Reshaping a nanobody against an acyl-CoA thioesterase

The target is an acyl-CoA thioesterase from Selenomonadaceae.

Target sequence: MEETLKRVEMLLLSFYQDNPFVQYLGIKVESVEFGKVQLSMQIHHECTNVYKIAHGGALMSVADTAMGAACLSVNKKVVTLDFNINLMKAVPEDQLIYAVGRILHNGARTIVAECDIVDAANKIYGKARGTFFVNEKFAE

Starting nanobody, numbered sequentially along the chain: QVQLQESGGGLVQAGGSLRLSCAASGNISRYSPKGWYRQAPGKEREFVAAIDRSGRTTYADSVKGRFTISRDNAKNTVYLQMNSLKPEDTAVYYCASPLDGYWGQGTQVTVSS

All structures and outcomes here come from a structure prediction model and its scoring of the interface, and none has been confirmed by experiment.

The first mutant is S32T, in the binder's CDR1. The model cannot place the starting design reliably on the target, so none of its residues, S32 included, has assignable contacts. The change brings a predicted loss. The placement stays uncertain with the branched threonine, leaving no contacts to explain the result.

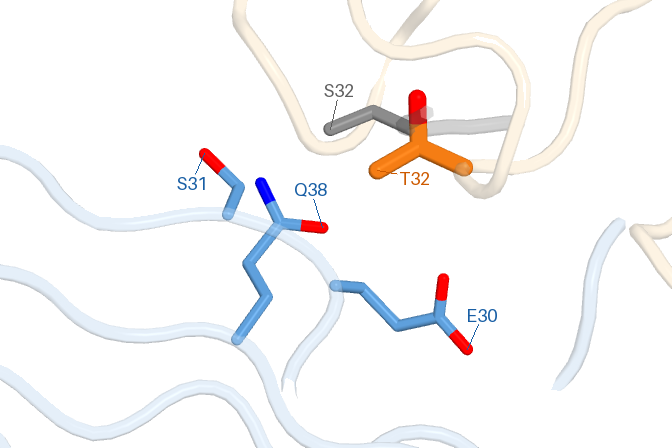
S32T near the target's E30, S31 and Q38, with the old side chain in gray, the new one in orange and target residues in blue. In every panel, a dashed line is a polar contact in that particular model; the text counts only contacts that most of the models share.

D52L + P98H replaces an acid in CDR2 with a hydrophobic residue and a rigid CDR3 proline with histidine. This mutant is inferior to the starting design by the score. It finds no dependable binding mode, and the effects of the two changes cannot be separated.

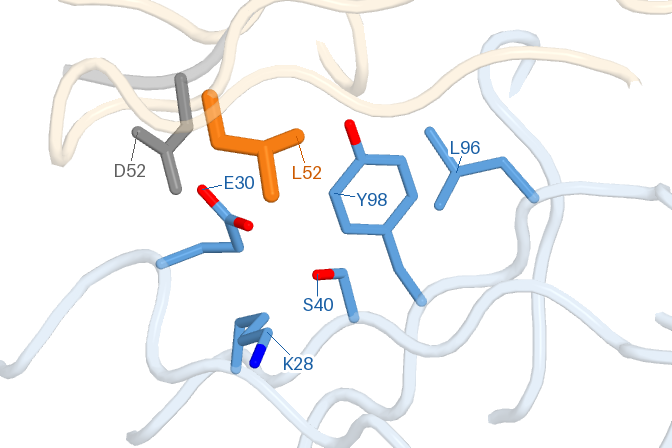
D52L near the target's K28, E30, S40, L96 and Y98, with the old binder laid onto the new pose.

D52L + L99V pairs the same CDR2 change with a shorter, branched side chain in CDR3. The result is a predicted loss, again without a settled placement. Removing D52 is common to both mutants, which casts suspicion on that change without isolating it.

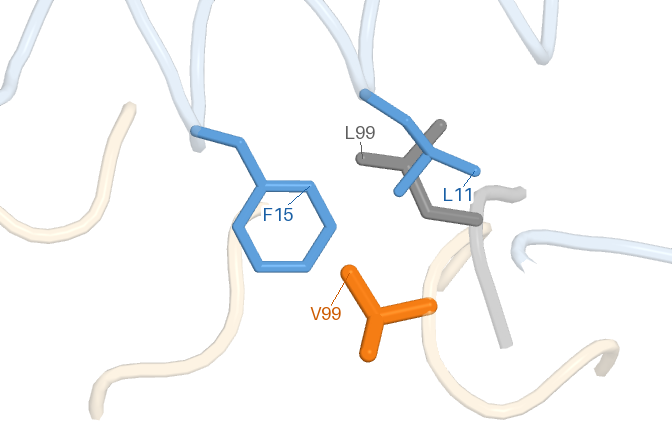
L99V near the target's L11 and F15, with the old binder laid onto the new pose.

R56T + L99N removes a long, positive side chain from CDR2 and makes position 99 polar. By the score, it is inferior to the starting design. The modelled complex remains too uncertain to supply a reason.

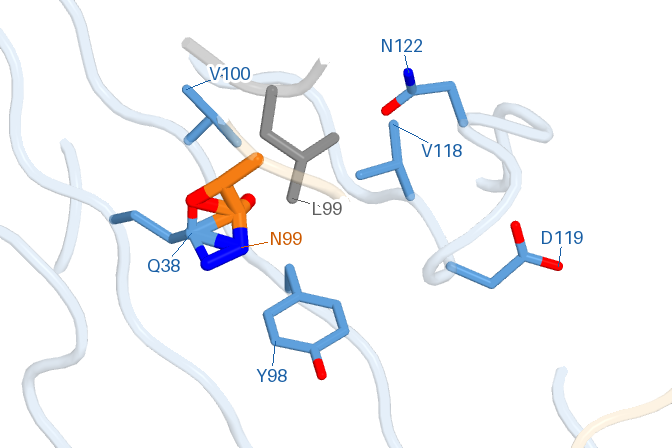
L99N beside the target's Q38, Y98, V100, V118, D119 and N122.

P33Y + L99I puts an aromatic ring in CDR1 and moves the branch of side chain 99 closer to the backbone. The score is essentially unchanged, so the starting design stays. The mutant does, however, take a defined position. Its Y33 lies against the target's Y98 and A120 and hydrogen-bonds to the A120 backbone. Its I99 touches the target's Q38, Y98, V100 and V118, with a backbone hydrogen bond to K36. Plausible contacts alone evidently do not guarantee a better score.

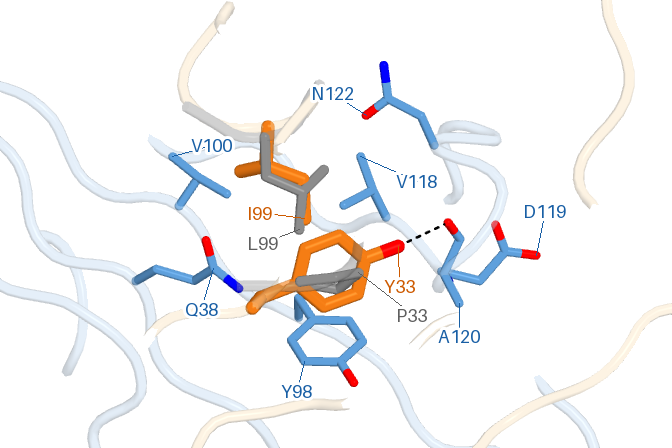
P33Y + L99I among the target's Q38, Y98, V100, V118, D119, A120 and N122.

R53M keeps a long side chain in CDR2 but removes its charge. A predicted loss follows. The charge may be useful, though with neither design reliably placed, that is only a guess.

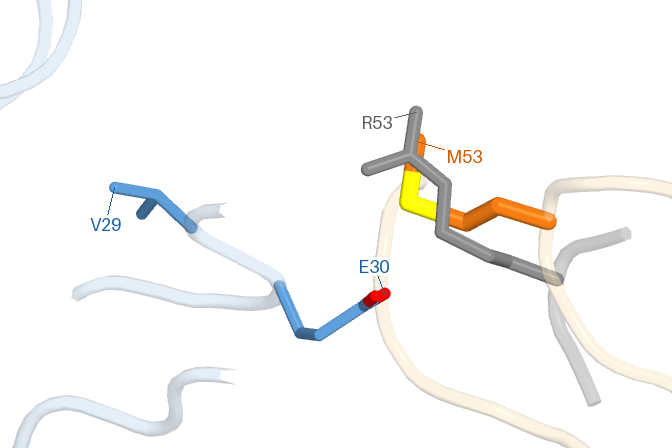
R53M beside the target's V29 and E30.

D100R reverses a charge in CDR3, from negative to positive. The mutant is inferior by the score and has no trustworthy placement to show why. The starting sequence remains the best design so far.

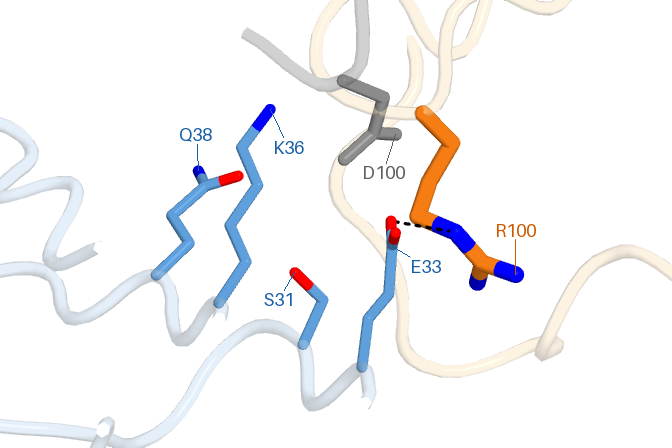
D100R near the target's S31, E33, K36 and Q38.

S32G + L99I strips the side chain from CDR1 position 32 and again puts isoleucine in CDR3. It yields a large predicted gain and becomes the best design so far. In a now well-defined complex, I99 rests against the target's Y98, V118 and N122, while G32 only grazes the target's S31 and Q38. Both mutants carrying I99 take a defined position, suggesting that it suits this largely hydrophobic patch. Glycine may give CDR1 room or backbone freedom, but neither change is tested alone.

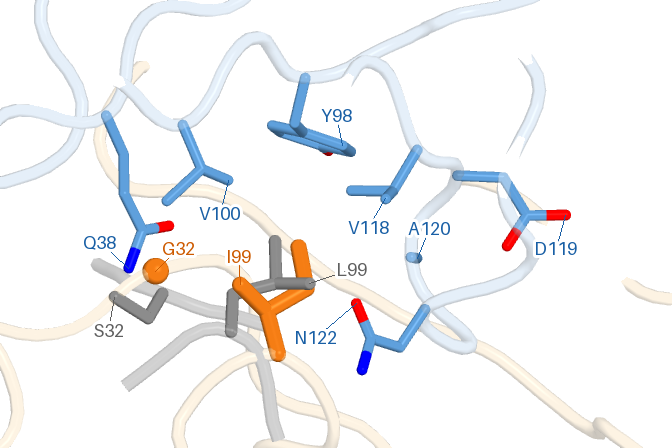
S32G + L99I, with the target's Q38, Y98, V100, V118, D119, A120 and N122.

P33V + R56S is made on this new background. In CDR1, P33 contacts the target's Y98 and A120. In CDR2, R56 lies along the target's K28 and L96, forms a salt bridge with E30 and hydrogen-bonds to S40. The score stays about level, and neither change is kept. V33 preserves proline's contacts, whereas S56 merely brushes the target's L96. A new hydrogen bond from the binder's S54 backbone to the target's E30 may help offset the missing arginine.

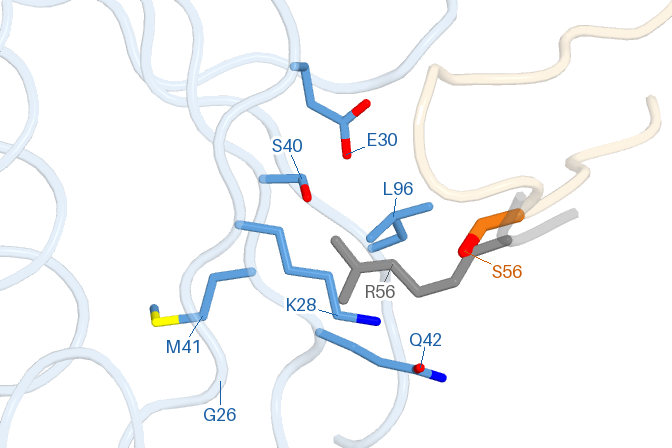
R56S among the target's G26, K28, E30, S40, M41, Q42 and L96.

R30Y + R53Y turns two arginines into tyrosines. R30, in CDR1, lightly touches the target's L5, S31, V32 and E33. R53 forms a salt bridge with the target's E9 and meets E30 through packing and a backbone hydrogen bond. The pair gives a predicted loss. Y30 has no consistent partner, and Y53 keeps the E30 contacts but not the salt bridge. Elsewhere, the binder's Y31 and S54 gain contacts with the target's S31 and E30 respectively, while P33 leaves the target's A120. Losing positive charge beside an acidic surface is a likely cause.

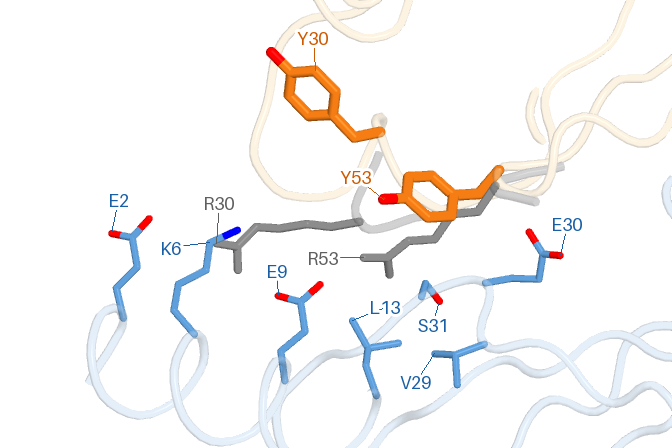
R30Y + R53Y near the target's E2, K6, E9, L13, V29, E30 and S31.

S29Q + I99N lengthens a CDR1 residue that has no stable target contact and replaces the isoleucine lying on the target's Y98, V118 and N122. The mutant is superior by the score, and both changes are carried forward. Q29 just reaches the target's E30. N99 hydrogen-bonds to the target's Q38, touches V100 and makes a backbone hydrogen bond to K36.

The surrounding interface shifts too. The binder's framework Y37 gains a hydrogen bond to the target's A121 backbone, and P33 trades the target's A120 for E30. The binder's S54 loses a hydrogen bond to E30, and R56 stops packing against the target's K28, though their like charges sit close. The new hydrogen bonds may explain the gain, but asparagine at 99 was also part of an earlier loss, so context probably matters.

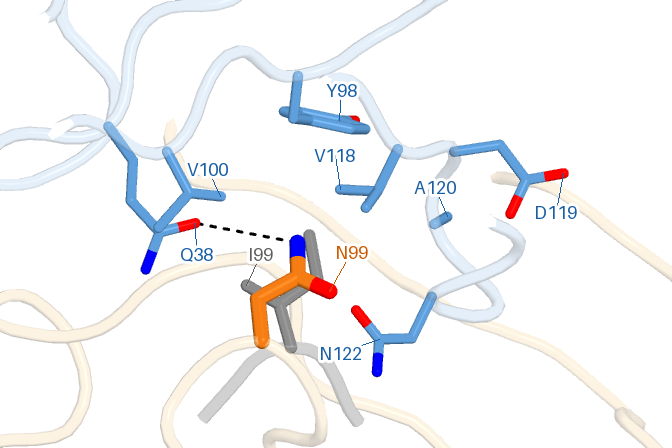
I99N beside the target's Q38, Y98, V100, V118, D119, A120 and N122.

G32H + D52M alters CDR1 and CDR2 together. G32 skims the target's E30, S31 and Q38. D52 sits against the target's E30, despite their shared negative charge, and both touches and hydrogen-bonds to Y98. The predicted loss is large, and the model can no longer place the binder reliably. Histidine may crowd a tight spot, and methionine cannot reproduce aspartate's hydrogen bond. Either could outweigh any relief from charge repulsion.

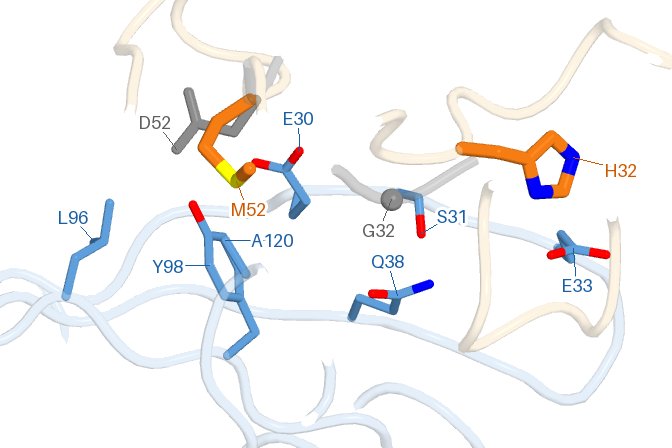
G32H + D52M laid onto the earlier design's pose, with the target's E30, S31, E33, Q38, L96, Y98 and A120.

P98L + N99P moves the CDR3 proline one place along. P98 touches the target's N122, while N99 engages the target's K36, Q38 and V100. This mutant is far inferior by the score and loses its defined placement. Proline lacks a backbone NH and restricts backbone angles, so relocating it probably distorts the loop, although leucine's share is unknown.

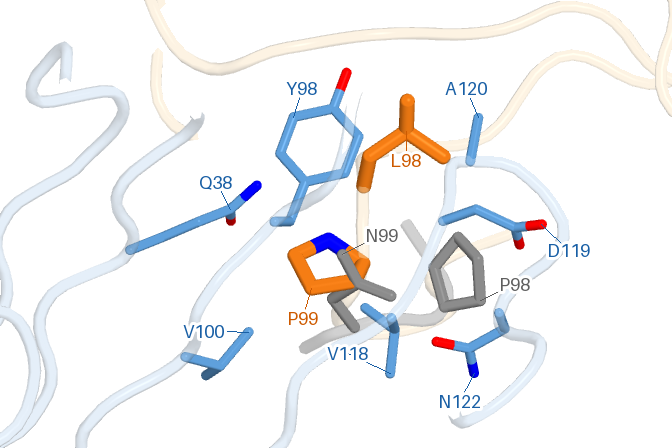
P98L + N99P near the target's Q38, Y98, V100, V118, D119, A120 and N122.

R53V shortens and neutralizes the arginine that pairs with the target's E9 and both touches and hydrogen-bonds to E30. The outcome is a predicted loss. V53 still contacts E30 and keeps the hydrogen bond made by its own backbone, but the salt bridge and the bond to E30's backbone disappear. The binder's P33 also shifts from the target's E30 to A120. This single change supports the inference that arginine's reach and charge matter here, consistent with the methionine and tyrosine mutants.

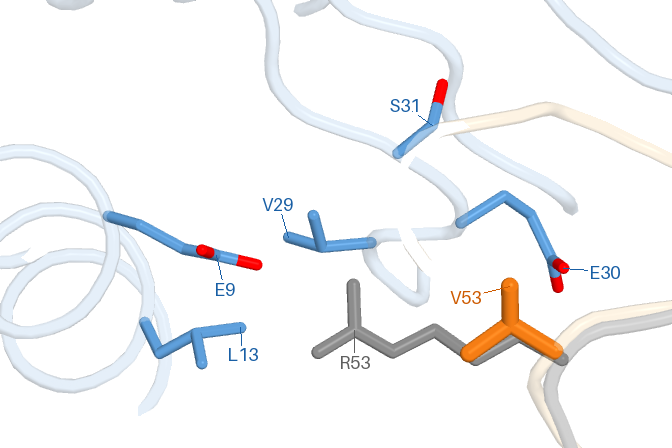
R53V beside the target's E9, L13, V29, E30 and S31.

N99F puts an aromatic ring in place of the asparagine that hydrogen-bonds to the target's Q38, touches V100 and bonds through its backbone to K36. It produces a predicted gain and becomes the best design so far. F99 retains the backbone bond and spreads across the target's Q38, Y98, V100, V118 and N122. Covering this patch is probably worth more than asparagine's side-chain hydrogen bond.

Elsewhere, the binder's F47 and T58 now meet the target's A120, and R56 forms a salt bridge with the target's E30. In exchange, the binder's P33 leaves E30, R53 loses its bond to the E30 backbone, and Y37 stops packing against the target's A121.

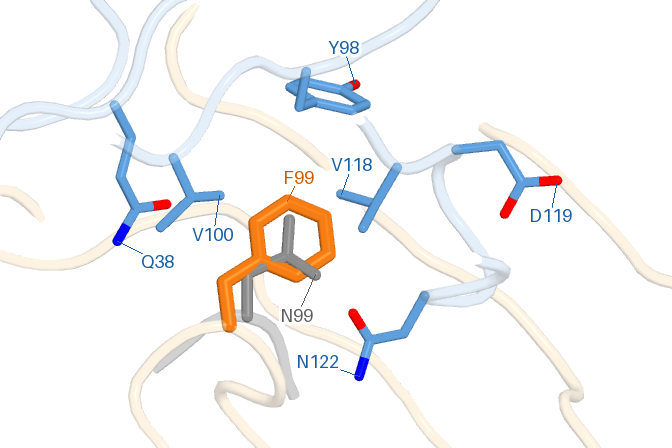
N99F among the target's Q38, Y98, V100, V118, D119 and N122.

Y31M + P33Y removes one CDR1 tyrosine and adds another. Y31 rests on the target's E33, and P33 on the target's Y98. A large predicted loss results. M31 makes only glancing contact with the target's E30, while Y33 touches the target's Y98 and A120 and hydrogen-bonds to the A120 backbone. The binder's Y37 switches its hydrogen bond from the target's A121 backbone to that of A120. Since P33Y appeared earlier in a neutral mutant, losing Y31 may be the costlier change, but the backgrounds differ and neither is isolated.

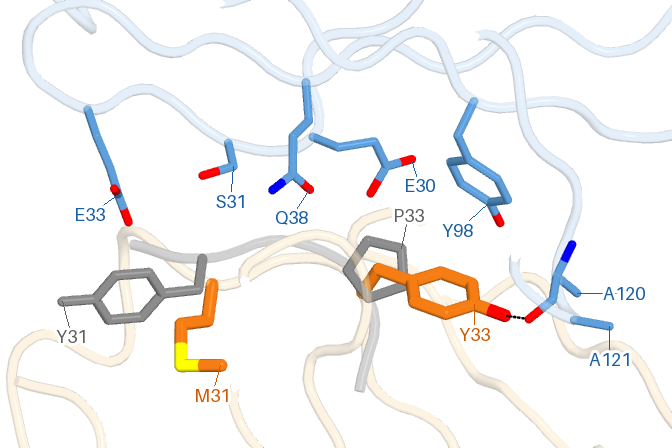
Y31M + P33Y near the target's E30, S31, E33, Q38, Y98, A120 and A121.

The best design overall is S29Q + S32G + L99F relative to the start. It is far superior to the starting design by the score, and its interface is predicted with confidence.

Final sequence: QVQLQESGGGLVQAGGSLRLSCAASGNIQRYGPKGWYRQAPGKEREFVAAIDRSGRTTYADSVKGRFTISRDNAKNTVYLQMNSLKPEDTAVYYCASPFDGYWGQGTQVTVSS

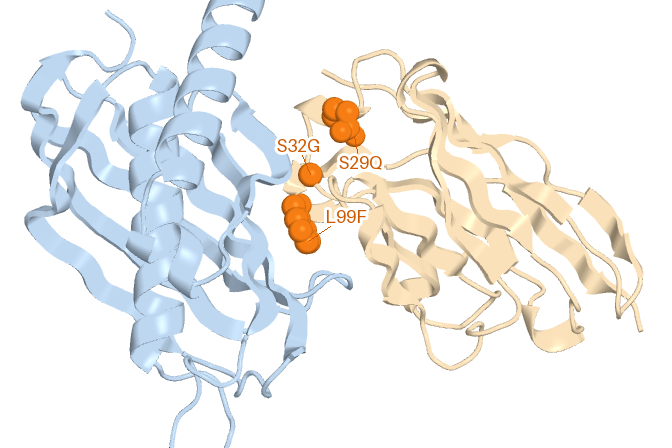
The whole final complex, with the target in pale blue, the binder in pale orange and side chains that differ from the start as orange spheres.

The predictions favor a binder that covers the target's hydrophobic strand patch of Y98, V100 and V118 and complements the charges around it. At binder position 99, phenylalanine does best among the residues tried, combining broad packing with a backbone hydrogen bond to the target's K36. Beside it, P98 meets the target's N122, and an acidic D100 pairs with the target's K36 and hydrogen-bonds to Q38, despite lying near E33.

In CDR2, the predictions favor arginine at 53 to reach the target's E9 and, less certainly, aspartate at 52 to hydrogen-bond to the target's Y98. R56 engages the target's E30, S40 and L96, though one paired mutant tolerates its removal. In CDR1, the favored combination is a tiny G32, an aromatic Y31 against the target's E33, a compact residue at 33 against the target's Y98, and a positive R30 paired with the target's E2. These preferences rest mostly on paired changes. The binder's Y37, F47 and T58, never varied, hold the target's loop at A120 and A121.

The predictions argue against removing the charge at binder position 53, reversing it at 100 or enlarging residue 32. On the evidence of paired changes, they also disfavor a hydrophobic residue at 52, moving the CDR3 proline, and shifting the CDR1 tyrosine from 31 to 33.